Designing an antibody Fv against a molybdopterin synthase sulfur carrier subunit

The target was the molybdopterin synthase sulfur carrier subunit from Bacillota: MMTVEITTIMGLKALMGGNKDQSLTLPDGATVAAALDQLGKIYGPALQQRIFNDTHQLNPGIAVFVNGCVIFARLGLETPLQDGDAVLIFPPVGGG

The starting Fv, numbered sequentially along each chain, was: VH: EVTLKESGPALVKPTQTLTLTCTFSGFLISEGYGNYGWIRQPPGKALEWLANILYDDEKSYNPSLKNRLTISKDTSKNQVVLTMTNMDPVDTATYYCARNDDTDNEVWGQGTMVTVSS VL: DIQMTQSPSSLSASVGDRVTITCLASEDIKISLAWYQQKPGKAPKLLIYAAVILQSGVPSRFSGSGSGTDYTLTISSLQPEDFATYYCQQFFDEHFTFGGGTKVEIK

In silico complex, binder last:
């Protein structure tokens, strides 16, 4: 088992019980996809639908970072996680 | 295609309350995961964020404006409304509304100039 | 409250120059930073969000970098349409604080 640190903001925070930061326990070798799926199991279908589209890809504008590196510069949803990794999940943001 | 239009008075006297309305076309603000904001810019000066309201009615305000601001949604009119109390000449600015959601593009209105003078 | 210090406040440059603009946050904002471009009389246009992600339709000569408190916007080869004012904005604490802006002018 391993633990990763999840940070989120705004409407995603609201869908995660208002928690800006939380620890998530995952099986060794878990990917970003597995972490997001686990959050969806914990918090329910509203979060699942906010993060994933009907084909289980990230919705446009959702950005995920592992240790400061956007996952699309790595293996996307298949990016492997390690114990102590920092995972940031951002909704679309900006002036509005 | 989503478009936004700010509306309100062009001229306000000091101490009056300003009410600005952002009207949306091509999208219902009752739907989706929108984040709706108001931003102002005094002539020749930097952008200043005022307030945001999320799809679930969570609100945030610029703390430097000392509770002068109220943001709300009127879903029946498809509008986001900003109220700013106790206007002063230093509040003279162009006021913008903006929308962001889980689409690729953030959308801004063209802005409305509000002048505060006696 | 998080303050954003943007520098320089203005710069003069020629077409083809490499331009670098910086923003310093008063505390760690965990890449919760956006970059905007604004031309006179127009609404701002979002260029980059989450410090590094280019918006659709933004030319690849624009790039963002940084972490923690230090963030940079780079234009690798300045074009005539890039003469504008640029703003950073942090959104970590949901107060959406803008930097003071950087005016990029023709040399």
């Amino acid at each position: 088992m391993m633990t990763v640190e999840i940070t989120t903001i705004m409407g995603l925070k609201a869908l995660m019980g208002g928690n800006k930061d939380q620890s998530l326990t995952l099986p060794d070798g878990a990917t970003v996809a597995a972490a997001l799926d686990q959050l969806g199991k914990i918090y329910g279908p509203a979060l699942q639908q906010r993060i994933f589209n009907d084909t289980h890809q990230l919705n446009p504008g959702i950005a995920v970072f592992v240790n400061g590196c956007v996952i699309f510069a790595r293996l996307g949803l298949e990016t492997p996680l390690q114990d102590g990794d920092a995972v940031l999940i951002f909704p679309p943001v900006g002036g509005g | 295609e989503v478009t936004l239009k700010e509306s309100g008075p062009a001229l306000v006297k000091p101490t009056q309350t300003l009410t600005l309305t952002c009207t949306f076309s091509g999208f219902l603000i009752s739907e989706g995961y929108g984040n709706y904001g108001w931003i102002r810019q005094p002539p020749g000066k930097a952008l200043e964020w005022l307030a945001n309201i999320l799809y679930d009615d969570e609100k945030s305000y610029n703390p430097s404006l000392k509770n002068r601001l109220t943001i709300s949604k009127d879903t029946s009119k498809n509008q986001v409304v900003l109220t700013m109390t106790n206007m002063d000449p230093v509040d003279t600015a162009t006021y913008y509304c903006a929308r962001n959601d889980d689409t690729d593009n953030e959308v801004w209105g063209q802005g409305t100039m509000v002048t505060v003078s006696s | 409250d998080i303050q954003m210090t943007q520098s320089p406040s203005s710069l003069s440059a020629s077409v083809g120059d490499r331009v670098t603009i910086t923003c310093l946050a008063s505390e760690d904002i965990k890449i919760s930073l956006a970059w905007y471009q604004q031309k006179p009389g127009k609404a701002p246009k979002l260029l980059i969000y989450a410090a590094v992600i280019l918006q659709s339709g933004v030319p690849s000569r624009f790039s963002g970098s940084g972490s923690g408190t230090d963030y940079t916007l780079t234009i690798s080869s300045l074009q005539p349409e890039d003469f504008a004012t640029y703003y950073c904005q942090q959104f970590f604490d949901e107060h959406f604080t803008f930097g003071g802006g950087t005016k990029v002018e023709i040399k």

All structures and binding effects described here were predicted by computation rather than measured.

The first variant, heavy N100A with light F92W, came out ahead in the prediction and became the parent sequence. Alanine still lay against target P92 and V93, while tryptophan kept the backbone hydrogen bond to target K20 and also reached T7 and I9. The broader ring may have compensated for a lost salt bridge between light K30 and target D21, although neither replacement was tested alone.

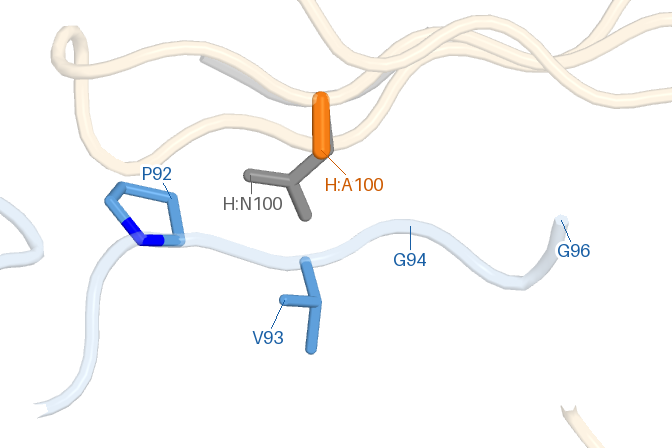
Heavy N100A beside target P92 and V93, with the old side chain gray, the new one orange and target residues blue. Only one of the repeated predictions is pictured each time, with dashes for its possible hydrogen bonds; the text follows the consensus of the predictions, so the two can differ.

Heavy Y33R with light S32R gave a far poorer predicted binder. The tyrosine had rested on target L15 and R50, and the serine had grazed target F90. No reliable complex emerged, so repulsion between heavy R33 and target R50 remained only a possibility.

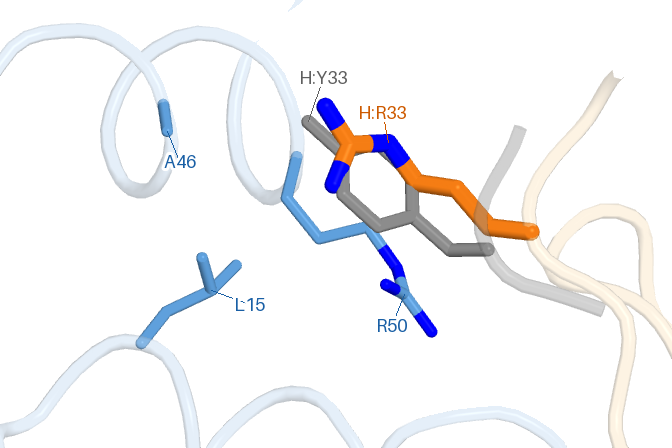
Heavy Y33R near target L15, A46 and R50.

Heavy Y36F with heavy N52E was expected to reduce affinity. Phenylalanine only brushed target G96. Glutamate still touched that residue but lost the asparagine's hydrogen bond to it, and light Q89 lost its bond to target G95. Because glycine offers only backbone, such bonds may have helped secure the target's tail.

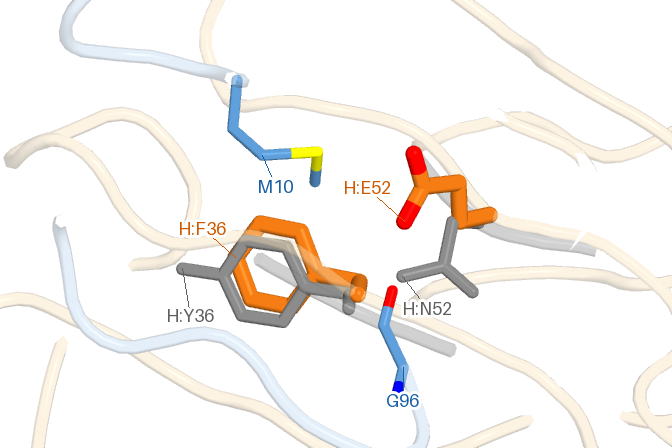
Heavy N52E and Y36F with target M10 and G96.

Heavy N52H with light F96I came out about level in the prediction and was not kept. Isoleucine gave up the phenylalanine's contact with target M10. Histidine lost the hydrogen bond to target G96 but reached M10, perhaps compensating.

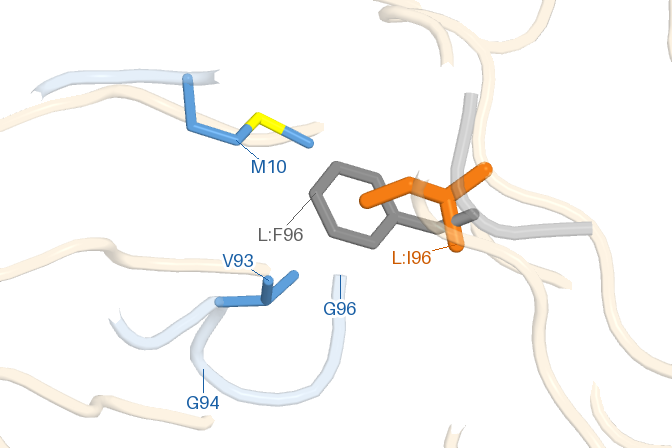
Light F96I near target M10 and G96.

Heavy E106L with light E94Y was much less likely to bind, by the model, and its position on the target was uncertain. Heavy E106 had hydrogen-bonded to the backbone of target G95, while light E94 had bonded to that of target M10 and formed a salt bridge with K13. Uncharged, more hydrophobic side chains probably suited these polar partners less well.

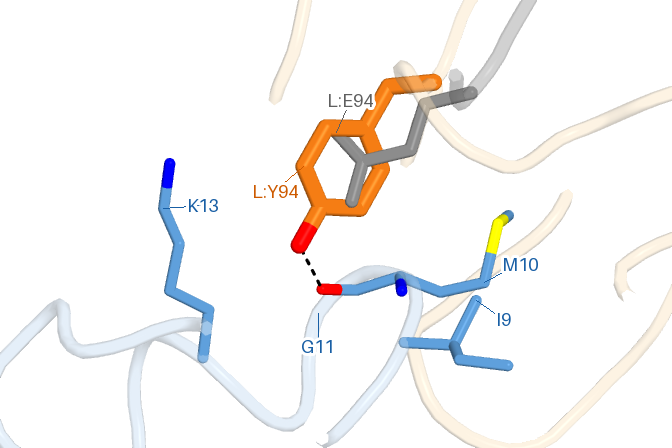
Light E94Y near target M10 and K13.

Heavy L54K with light Q89Y also fell far behind in the prediction, yielding no dependable structure. Leucine had covered target M10, and glutamine had hydrogen-bonded to target G95. A charge beside methionine or a bulky ring beside the tail could each have been responsible.

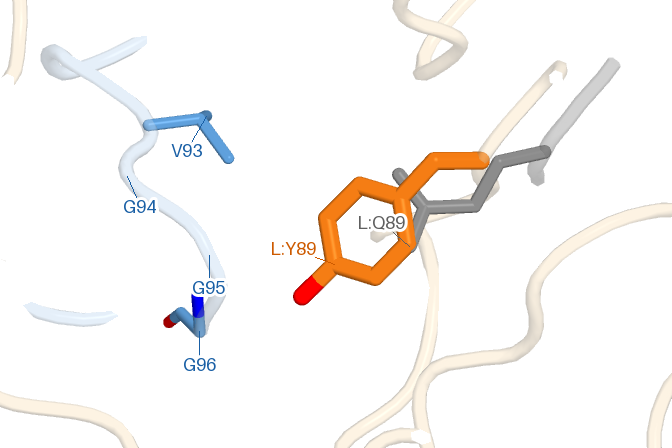
Light Q89Y beside target V93 through G96.

Heavy G37A with heavy E106I was a poorer predicted binder. Alanine, like glycine, only skimmed the tail. Isoleucine lay against target G94 and G95, but its side chain could not reproduce the glutamate's hydrogen bond. Heavy N52 also lost its bond to target G96, and heavy D102 its salt bridge to target R50, suggesting that nonpolar contact did not repay the polar losses.

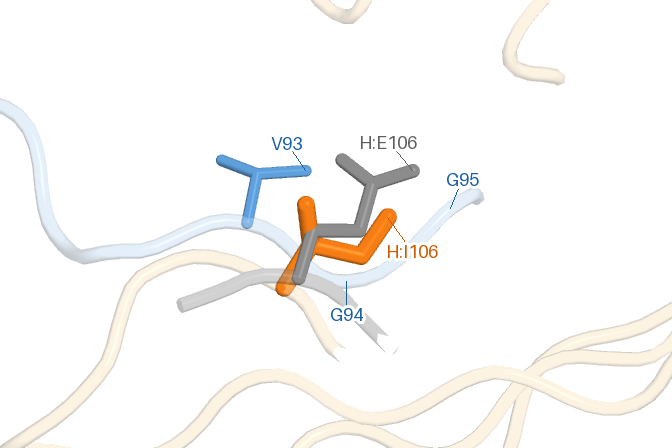
Heavy E106I beside target V93, G94 and G95.

Lower affinity was expected for heavy Y33L with light F96L. Heavy L33 held target R50 but no longer reached L15. Light L96 lost target M10, and light E94 let go of target M10 and K13. Since light F96I had been tolerated alongside a histidine that reached target M10, the cost may have come from leaving these hydrophobic residues uncovered.

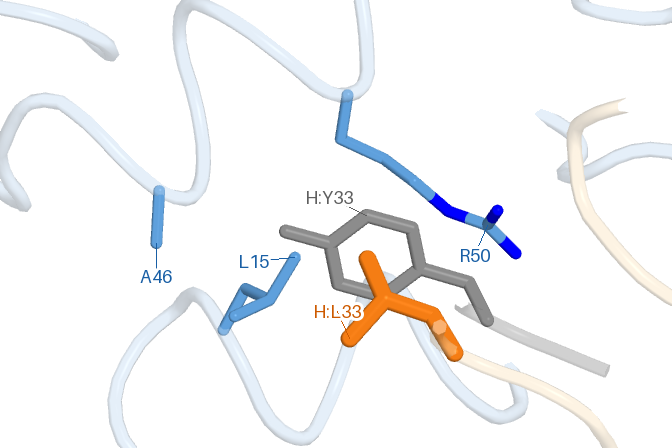
Heavy Y33L near target L15, A46 and R50.

Heavy G37Y with light S32R came out far behind in the prediction and could not be placed reliably. The original small residues had sat just within reach of target G96 and F90, respectively, so crowding was plausible at either site. Both variants containing light S32R had now fared very badly, though neither isolated it.

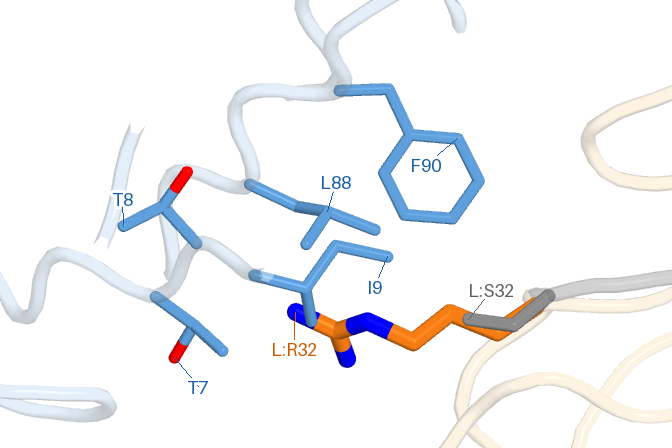
Light S32R near target T7, I9, L88 and F90.

Heavy D102M with light Y49V was less likely to bind, by the model. Methionine reached target G11, L12 and P91 but gave up the salt bridge to R50. Valine scarcely met target V93, whereas tyrosine had covered F90 and V93 and hydrogen-bonded to the P91 backbone. The new packing apparently fell short of what was removed.

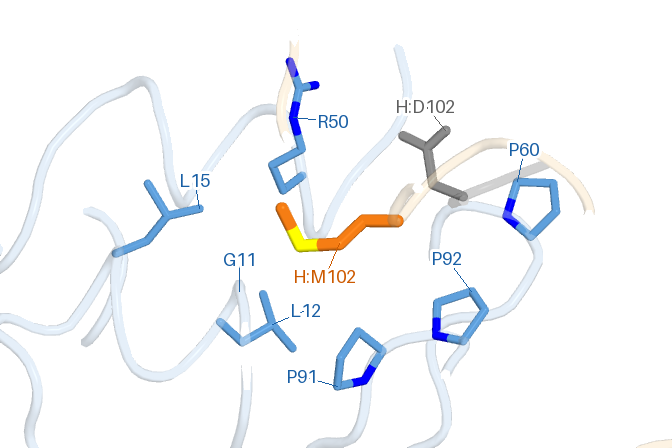
Heavy D102M among target G11, L12, R50 and P91.

Heavy Y33D with light F91Y was expected to reduce affinity greatly. The new tyrosine preserved contact with target I9 and V93, whereas aspartate stayed on target R50 but lost L15. Heavy Y55 also parted from target G11, and the salt bridge from heavy D102 disappeared. These losses pointed tentatively to the heavy-chain replacement.

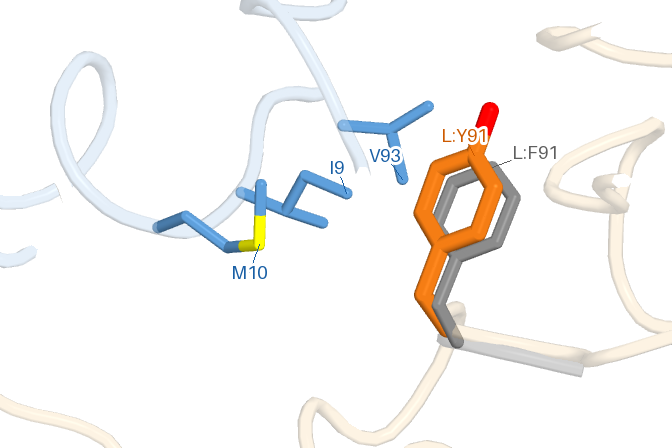
Light F91Y beside target I9, M10 and V93.

Light I31L with light S32A gave a better predicted binder and became the parent sequence. Leucine retained target F65 and exchanged L88 and F90 for G68, while alanine settled against target F90, which serine had only grazed. A small nonpolar group plausibly suited that aromatic surface. Heavy D102 also gained a hydrogen bond to target N59.

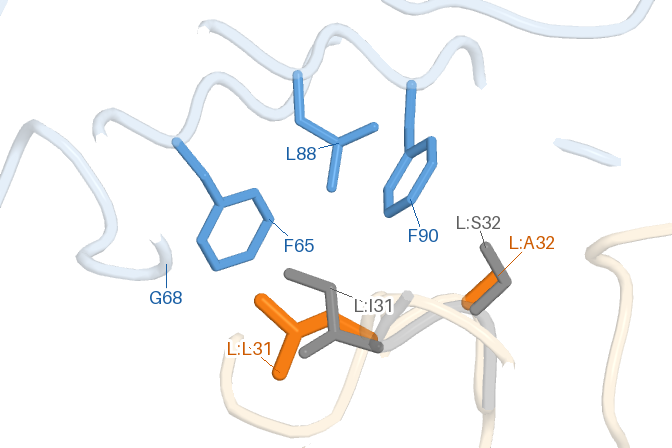
Light I31L and S32A with target F65, G68, L88 and F90.

Heavy A98S with light Y49I fell behind this new parent sequence in the prediction. Serine, like alanine, made only marginal contact with the tail. Isoleucine reached target V93 but lost the tyrosine's packing on P91 and P92 and its hydrogen bond to P91. As with valine, a branched aliphatic side chain seemed a poor substitute for the ring and hydroxyl.

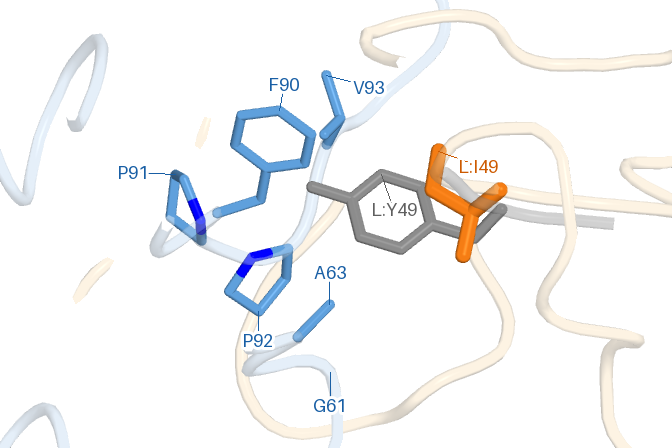
Light Y49I near target P91, P92 and V93.

Heavy N35D with light F91Y was expected to enhance affinity and became the parent sequence. The asparagine had made only glancing contacts, but aspartate formed a salt bridge with target R50 as heavy D102 lost its own. Tyrosine kept target I9 and V93 but lost F90, and heavy N105 gained a hydrogen bond to the target's V93 backbone. Light F91Y had now appeared in both a gain and a large loss, suggesting that its sequence context mattered more than its hydroxyl.

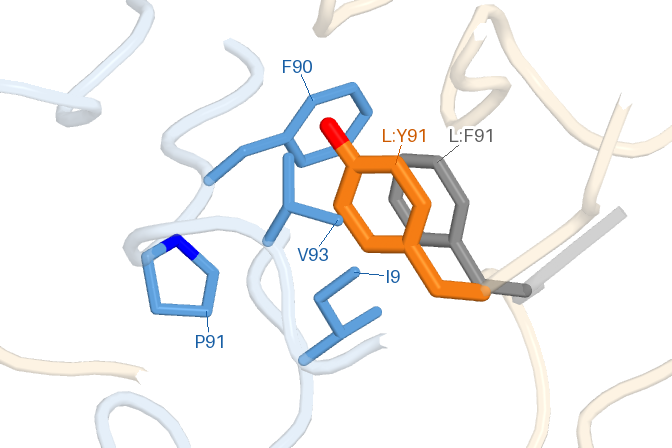
Light F91Y among target I9, F90, P91 and V93.

Heavy T103K with light D93S left predicted affinity essentially unchanged and was not adopted. Lysine, like threonine, only brushed target P60, and light position 93 made no lasting target contact with either side chain.

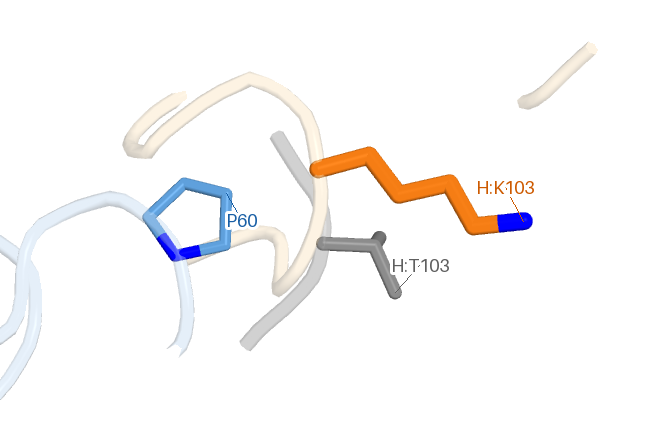
Heavy T103K near target P60.

Heavy Y55W with heavy T103K was about as likely to bind, by the model, so the parent sequence stood. Tryptophan rested on target L15 as tyrosine had, and lysine again hardly met target P60. The larger ring apparently added little.

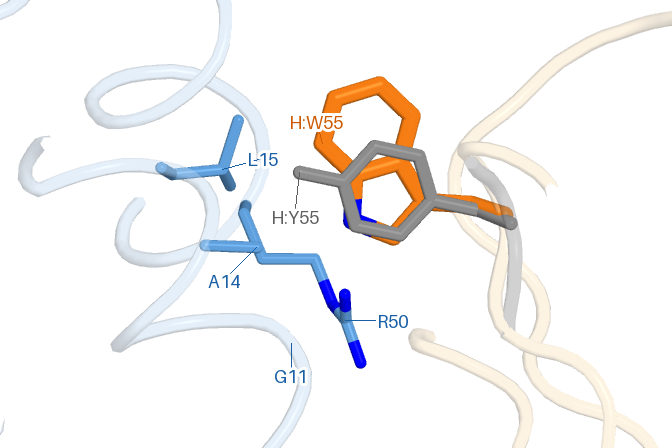
Heavy Y55W near target G11, A14 and L15.

Heavy E106D with light D93S drew level in the prediction and was not carried forward. The shorter acid loosened its contact with target V93, while heavy W108 gained contact with target G94 and G95, perhaps offsetting this. Light position 93 again lacked a steady partner.

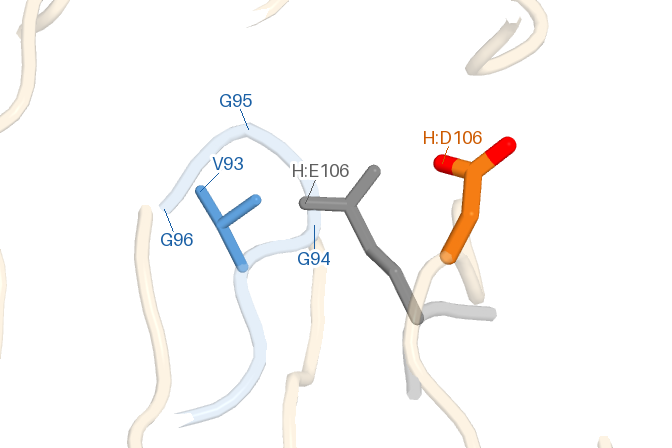
Heavy E106D beside target V93 through G96.

The best design combined heavy N35D and N100A with light I31L, S32A, F91Y and F92W. It was a far better predicted binder than the starting Fv, with a confidently modelled interface.

Its sequence was: VH: EVTLKESGPALVKPTQTLTLTCTFSGFLISEGYGDYGWIRQPPGKALEWLANILYDDEKSYNPSLKNRLTISKDTSKNQVVLTMTNMDPVDTATYYCARADDTDNEVWGQGTMVTVSS VL: DIQMTQSPSSLSASVGDRVTITCLASEDIKLALAWYQQKPGKAPKLLIYAAVILQSGVPSRFSGSGSGTDYTLTISSLQPEDFATYYCQQYWDEHFTFGGGTKVEIK

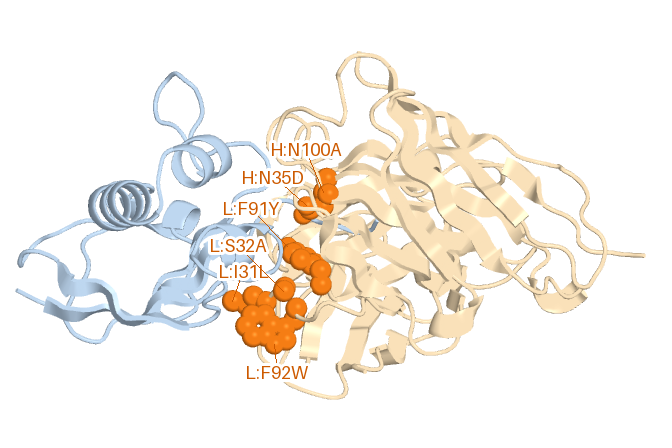
The final complex, with the target pale blue, the binder pale orange and side chains that differ from the start as orange spheres.

Overall, the predictions favored a light chain that covered the target's hydrophobic surface. Aromatic light Y91, W92 and F96 together met target I9, M10, F90 and V93, aliphatic light L31, A50 and V52 surrounded target F65, and small light A32 fitted against target F90. On the heavy chain, they favored aromatic Y33 and acidic D35 beside target R50, small A100 against target P92, and an acid of either length at position 106 near the tail.

Because replacements came in pairs, these individual preferences remained inferences. The predictions disfavored variants that removed the tyrosine at heavy 33 or light 49, made heavy 106 aliphatic, or put bulky side chains at light 32, light 89 or heavy 37.